Q: The target is the RNA polymerase sigma-70 region 2 domain-containing protein from Sphingobacteriia.

Target sequence: MKEFEKYTDGEVIQKVVKGETKLFEIIIRRYNPFLYKIGRSYNYKHEDTQDLMQDTFIDVFIGLPKFENRSTLKTWIIKIMLNNCYKMQQKWSAKV

Starting nanobody, numbered sequentially like the target: QVQLQESGGGLVQAGGSLRLSCAASGSGFYLLYAGWYRQAPGKEREQVAGISLIGRTDYADSVKGRFTISRDNDTVYLQMNSLKPEDTAVYYCAASVLRVGGRRGEYDYWGQGTQVTVSS

Predicted structure:
């Protein structure tokens, strides 16, 4: 069992919102592989996928105090990533 | 607030190596982007290397293949190999942070700088 697997998503959220913000790295490590797969499924290059992942984790971090547990954290993060992928696709289409 | 403290600078002969460290201290933040900048006398400050929260790195062309940026939580490192006299400068750690409930990328922080001198 890896060190970062000690905490549930709920425990990490509580601690980050209370100021233990370094624990947010646990969320990044947990969800990096899923977000990367999503970006690549849109045929974005590695670098663009990384930019989308970064934007997604920024949105997640800023939004954690407002996360209401109406869904799992995983579902919420993936929804944000999908939305960011869609927005970039629209941006590129309009530019072309 | 967030404070950045550089260490590891000094005098080294050409061809040598140095490792710079930057410790970010404070509470209630997450390190979004960090980097190293340098300024030689009479020149503009220039970016040397940068690293994002997911680990994507960028380098100035003048240092590619010689310098390596890395991070471990709130500590950022710059490994400088094959140093040249042209690398002589004051090196600054810089960072952007996230705060819980804050806005994206609104805060920029700078260290005090550390002198790197490369003699021929």
């Amino acid at each position: 069992m890896k060190e970062f697997e000690k905490y549930t998503d709920g425990e990490v959220i509580q601690k980050v919102v209370k100021g233990e913000t370094k624990l947010f790295e646990i969320i990044i490590r947990r969800y990096n592989p899923f977000l990367y797969k999503i970006g690549r499924s849109y045929n974005y290059k590695h670098e663009d996928t990384q930019d989308l992942m970064q934007d997604t984790f920024i949105d997640v971090f800023i939004g954690l105090p407002k996360f209401e547990n109406r869904s799992t954290l995983k579902t919420w993060i993936i929804k944000i990533m999908l939305n960011n992928c869609y927005k970039m696709q629209q941006k590129w289409s309009a530019k072309v | 607030q967030v404070q950045l403290q550089e260490s590891g600078g000094g005098l080294v002969q050409a061809g040598g190596s140095l490792r710079l460290s930057c410790a970010a201290s404070g509470s209630g933040f997450y390190l979004l982007y960090a980097g190293w900048y340098r300024q030689a006398p009479g020149k503009e400050r220039e970016q040397v290397a940068g690293i994002s929260l997911i680990g994507r790195t960028d380098y100035a062309d003048s240092v590619k293949g010689r310098f390596t940026i890395s991070r471990d939580n709130d500590t950022v490192y710059l490994q400088m190999n094959s140093l040249k006299p042209e690398d002589t400068a004051v090196y600054y750690c810089a960072a952007s942070v996230l705060r819980v409930g804050g806005r994206r990328g609104e805060y920029d922080y700078w260290g005090q700088g550390t002198q790197v001198t490369v003699s021929s």

A: All structures and effects here come from computation, not from experiment.

Q: What happens with lysine in place of the nanobody's Tyr30 and methionine in place of Leu98?

A: This mutant is predicted to impair binding greatly, with no reliable pose. Tyr30 in CDR1 lies against target Phe24, Ile28 and Phe61, and Leu98 in CDR3 against Ile58 and Phe61. A charge may suit that greasy surface poorly, though either swap could be responsible.

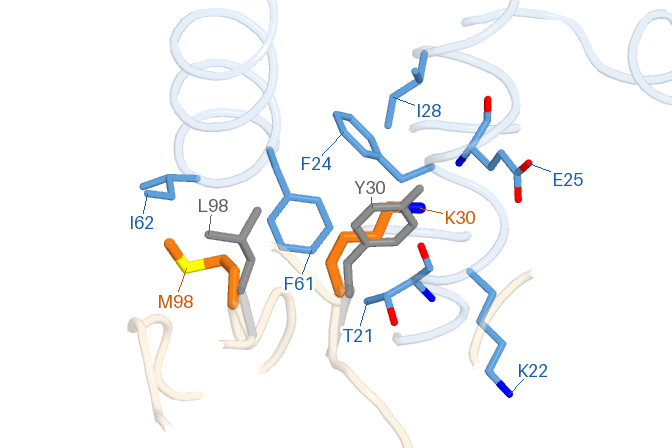
Lys30 and Met98 overlaid on the earlier pose near target Phe24 and Phe61, with old side chains gray, new ones orange and target residues blue. In every panel, a dashed line is a polar contact in that particular model; the text counts only contacts that most of the models share.

Q: And leucine in place of Tyr30, phenylalanine in place of Ile54 and isoleucine in place of Leu98?

A: Predicted binding is essentially unchanged, so the start remains the reference. Leu30 keeps only target Phe24 and Phe61, while Phe54 in CDR2 gains target Ile28, Asn32 and Met53. Ile98 keeps leucine's partners. Losses and gains may cancel.

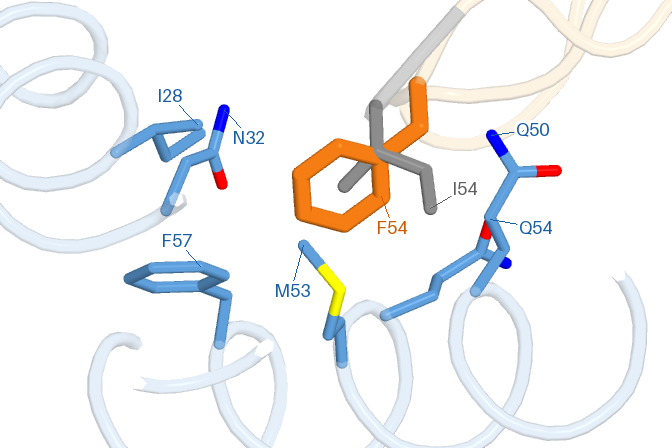
Phenylalanine in place of Ile54, near target Met53, Gln54 and Phe57.

Q: What about phenylalanine in place of Tyr30 and aspartate in place of Ser52?

A: The pair is predicted to improve binding and becomes the reference. Phe30 keeps most of tyrosine's contacts, suggesting the hydroxyl is dispensable. Asp52 in CDR2 rests against target Gln54 without serine's hydrogen bond. Neither swap can be credited alone.

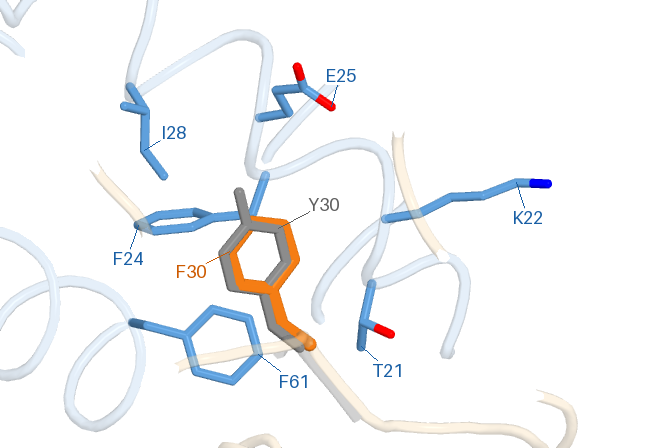
Phenylalanine in place of Tyr30, near target Phe24, Ile28 and Phe61.

Q: Alanine in place of Gly28, with lysine in place of Arg104?

A: Predicted binding holds about level, and the reference stays. Position 28 only grazes the target either way. Lys104 in CDR3 still touches target Ile58 but loses arginine's salt bridges to Asp55 and Asp59, so those bridges appear not to be essential.

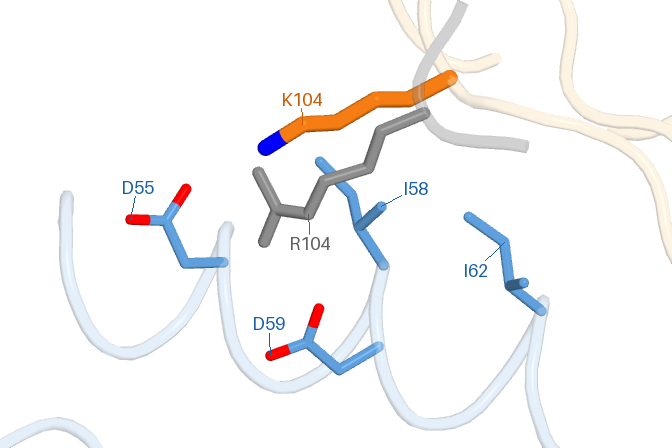
Lysine in place of Arg104, near target Asp55, Ile58 and Asp59.

Q: How about alanine in place of Arg99 and glycine in place of Arg104?

A: These swaps are predicted to impair binding severely, leaving no trustworthy pose. Arg99 only brushes target Phe61, but glycine strips away Arg104's packing and charge. Removing two positive charges near an acidic patch may be costly, as may loosening the loop.

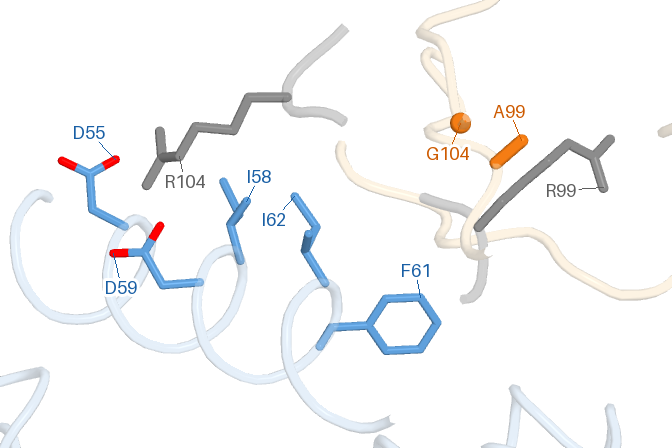
Gly104 and Ala99 overlaid on the earlier pose near target Asp55, Asp59 and Phe61.

Q: Glutamine in place of Phe29, aspartate in place of Phe30 and histidine in place of Ile54?

A: The trio is predicted to impair binding greatly, and its placement is uncertain. Phe29 bonds to target Thr21 through its backbone, which glutamine could also do. Aspartate is a likelier problem, bringing negative charge to a hydrophobic patch beside target Glu25. Histidine also makes the contact with target Phe57 more polar.

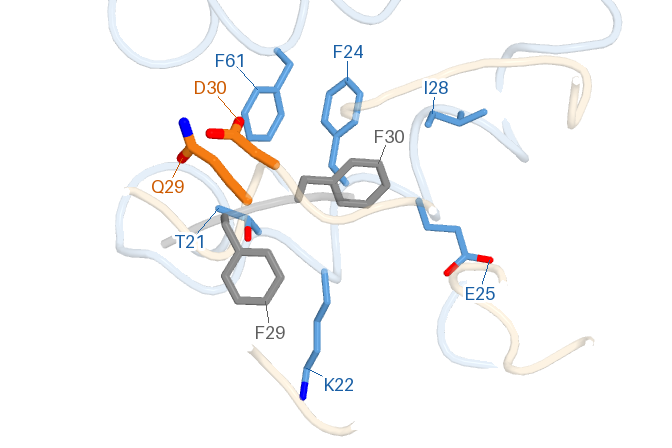
Asp30 and Gln29 with target Thr21, Phe24, Glu25 and Phe61.

Q: What of phenylalanine in place of Leu53, leucine in place of Ile54 and isoleucine in place of Val100?

A: Together they are predicted to improve binding, making a new reference. Phe53 in CDR2 keeps target Ile28 and Gln54 and adds Phe57 and Ile58. Leu54 shifts toward target Gln54, and Ile100 in CDR3 trades target Pro65 for Thr21 while keeping Val16 and Phe61. Fuller hydrophobic coverage plausibly helps.

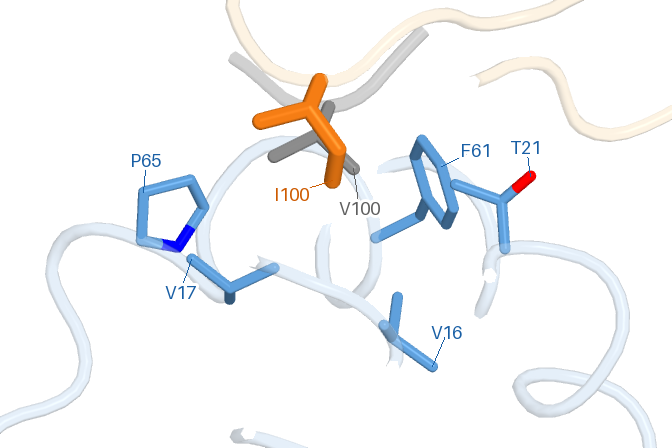
Isoleucine in place of Val100, near target Val16, Thr21 and Phe61.

Q: Isoleucine in place of Leu32 and proline in place of Tyr107?

A: This mutant is predicted to improve binding and takes over as the reference. The contacts hardly explain it: Ile32 in CDR1 touches target Ile58 more lightly than leucine, and position 107 in CDR3 has no lasting contact either way. Nanobody Phe30 does regain target Glu25, so the effect may be indirect.

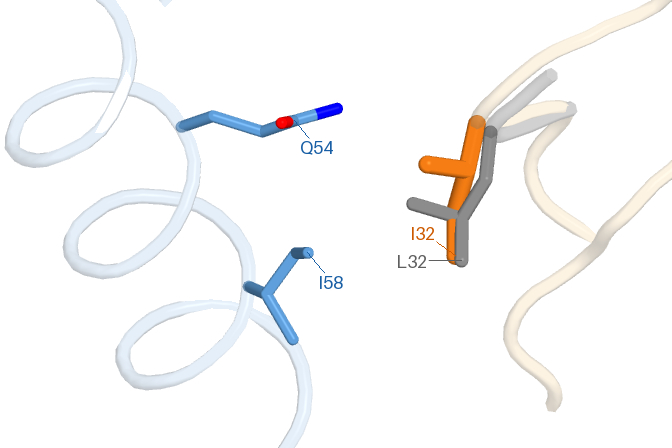
Isoleucine in place of Leu32, near target Gln54 and Ile58.

Q: Tryptophan in place of Phe29 and leucine in place of Phe30?

A: They are predicted to impair binding, so the reference stands. Trp29 preserves the backbone hydrogen bond to target Thr21. Leu30 again reaches only target Phe24 and Phe61, giving up Thr21, Glu25 and Ile28, this time perhaps with nothing to compensate.

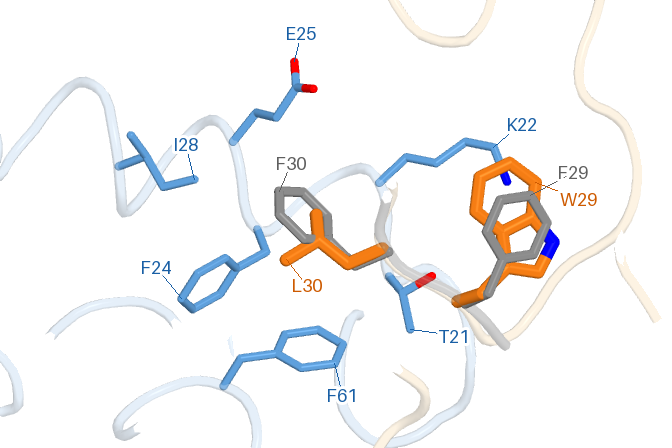
Leu30 and Trp29 with target Thr21, Phe24, Ile28 and Phe61.

Q: Alanine in place of Leu54 and tyrosine in place of Arg103?

A: The mutant is predicted to impair binding sharply and has no dependable pose. In the reference, Leu54 lies against target Gln50, Gln54 and Phe57, which alanine is probably too short to cover. Arg103 in CDR3 only skims target Ile62, though its charge could matter.

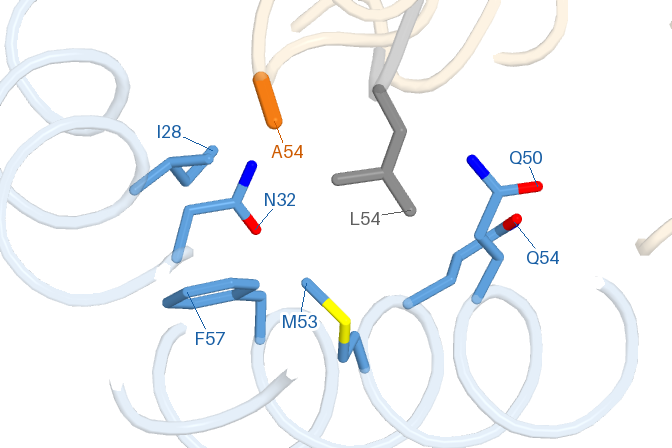
Alanine in place of Leu54, near target Gln50, Gln54 and Phe57.

Q: Proline in place of Phe29 and tyrosine in place of Arg104?

A: These are predicted to impair binding heavily, with no convincing pose. Proline could distort the backbone that bonds to target Thr21. Tyrosine, unlike the tolerated lysine, offers no positive charge to target Asp55 and Asp59.

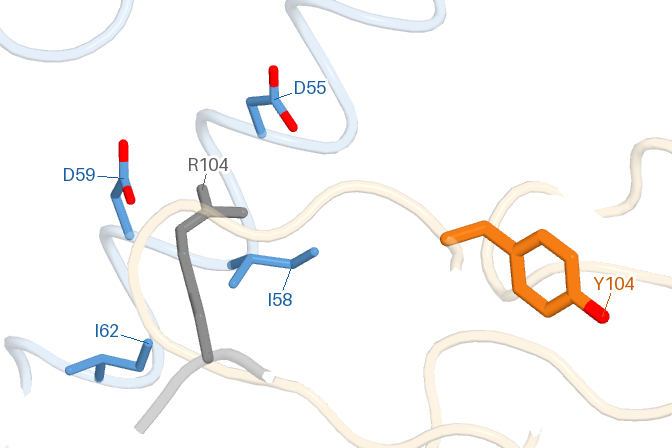
Tyr104 overlaid on the earlier pose near target Asp55, Ile58 and Asp59.

Q: Isoleucine in place of Leu54, threonine in place of Ser96 and proline in place of Ile100?

A: This combination is predicted to impair binding greatly, and no pose is reliable. Isoleucine served at 54 earlier, and Ser96 has no stable target contact. Suspicion therefore falls on proline, which may bend CDR3 and forfeit Ile100's contacts with target Val16, Val17, Thr21 and Phe61.

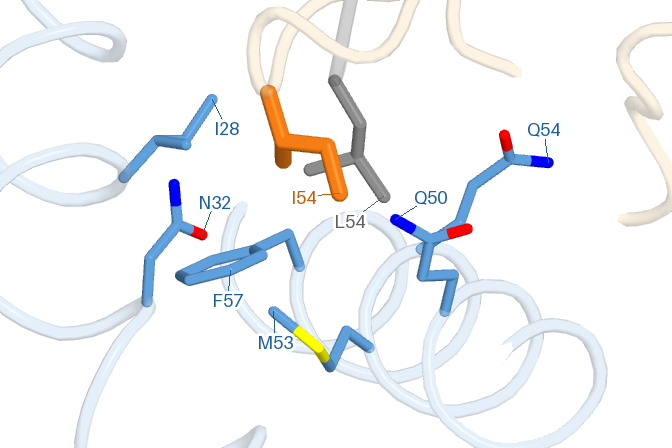
Isoleucine in place of Leu54, near target Gln50, Gln54 and Phe57.

Q: Phenylalanine in place of both Leu54 and Leu98?

A: The two rings are predicted to impair binding strongly. Phe54 trades target Phe57 for Met53, Phe98 loses target Phe61, and nanobody Phe30 and Phe53 shed contacts too. Since Phe54 appeared in a neutral mutant earlier, the bulk at 98 may be what unsettles the fit.

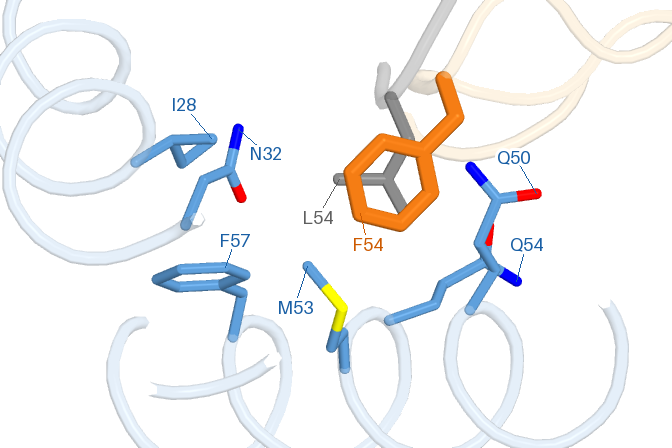
Phenylalanine in place of Leu54, near target Gln50, Met53 and Phe57.

Q: Asparagine in place of Phe30 and threonine in place of Arg99?

A: This pair is predicted to impair binding severely, without a credible pose. Small, polar asparagine probably cannot replace a ring across target Phe24, Ile28 and Phe61. Losing Arg99 may contribute despite its faint contact.

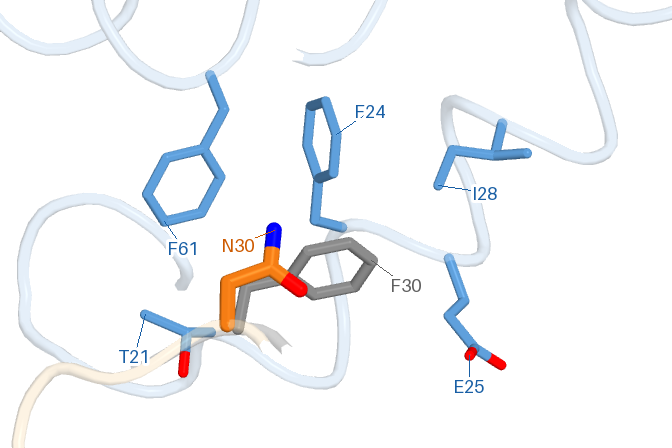
Asn30 overlaid on the earlier pose near target Phe24, Ile28 and Phe61.

Q: Threonine in place of Asp52 and asparagine in place of Leu98?

A: They are predicted to impair binding greatly. Thr52 sits closer against target Gln54, but Asn98 loses target Ile58 and sets an amide against Phe61 and Ile62, where burying a polar group is probably costly.

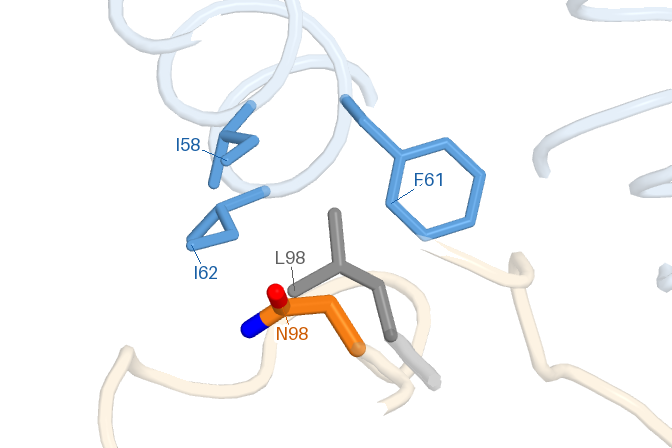
Asparagine in place of Leu98, near target Ile58, Phe61 and Ile62.

Q: Leucine in place of Phe30 and threonine in place of Ile100?

A: This mutant is predicted to impair binding by a wide margin. Leu30 again covers less, and Thr100 exchanges all of isoleucine's partners for target Pro65. Framework Arg71 also loses its salt bridge to target Glu25. The drop exceeds those of the earlier Leu30 mutants, suggesting that threonine adds harm.

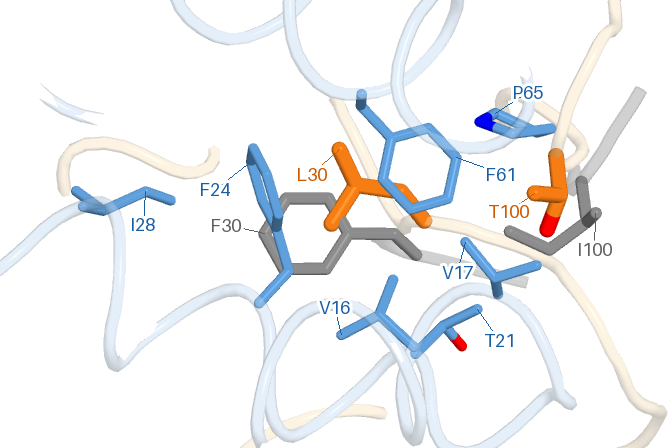
Thr100 and Leu30 with target Val16, Phe24, Phe61 and Pro65.

Q: Which design comes out best overall?

A: The reference carrying Phe30, Ile32, Asp52, Phe53, Leu54, Ile100 and Pro107. Its interface is confidently modelled, and it is predicted to improve binding greatly over the start.

Its sequence: QVQLQESGGGLVQAGGSLRLSCAASGSGFFLIYAGWYRQAPGKEREQVAGIDFLGRTDYADSVKGRFTISRDNDTVYLQMNSLKPEDTAVYYCAASVLRIGGRRGEPDYWGQGTQVTVSS

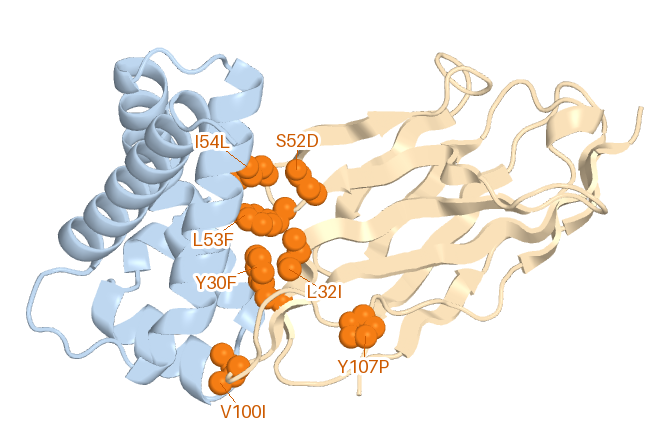
The final complex, with the target pale blue, the nanobody pale orange and changed side chains as orange spheres.

Q: What does this target want from a binder?

A: The predictions favor hydrophobic cover over target Phe24, Ile28, Phe57, Ile58 and Phe61. On the nanobody, that means aromatic rings at 30 and 53, a sizeable nonpolar residue at 54, and aliphatic side chains at 98 and 100.

Around that core, they favor a positive residue at 104 facing target Asp55 and Asp59, and an undisturbed backbone at 29 for target Thr21. Nanobody Arg56, Arg71 and Asp74 add modelled salt bridges to target Asp51, Glu25 and Lys22, respectively.

They disfavor polar or charged residues at 30, 98 and 100, a ring at 98, alanine at 54, proline at 29 or 100, and loss of positive charge in CDR3. These swaps came in combinations, so each individual preference remains an inference.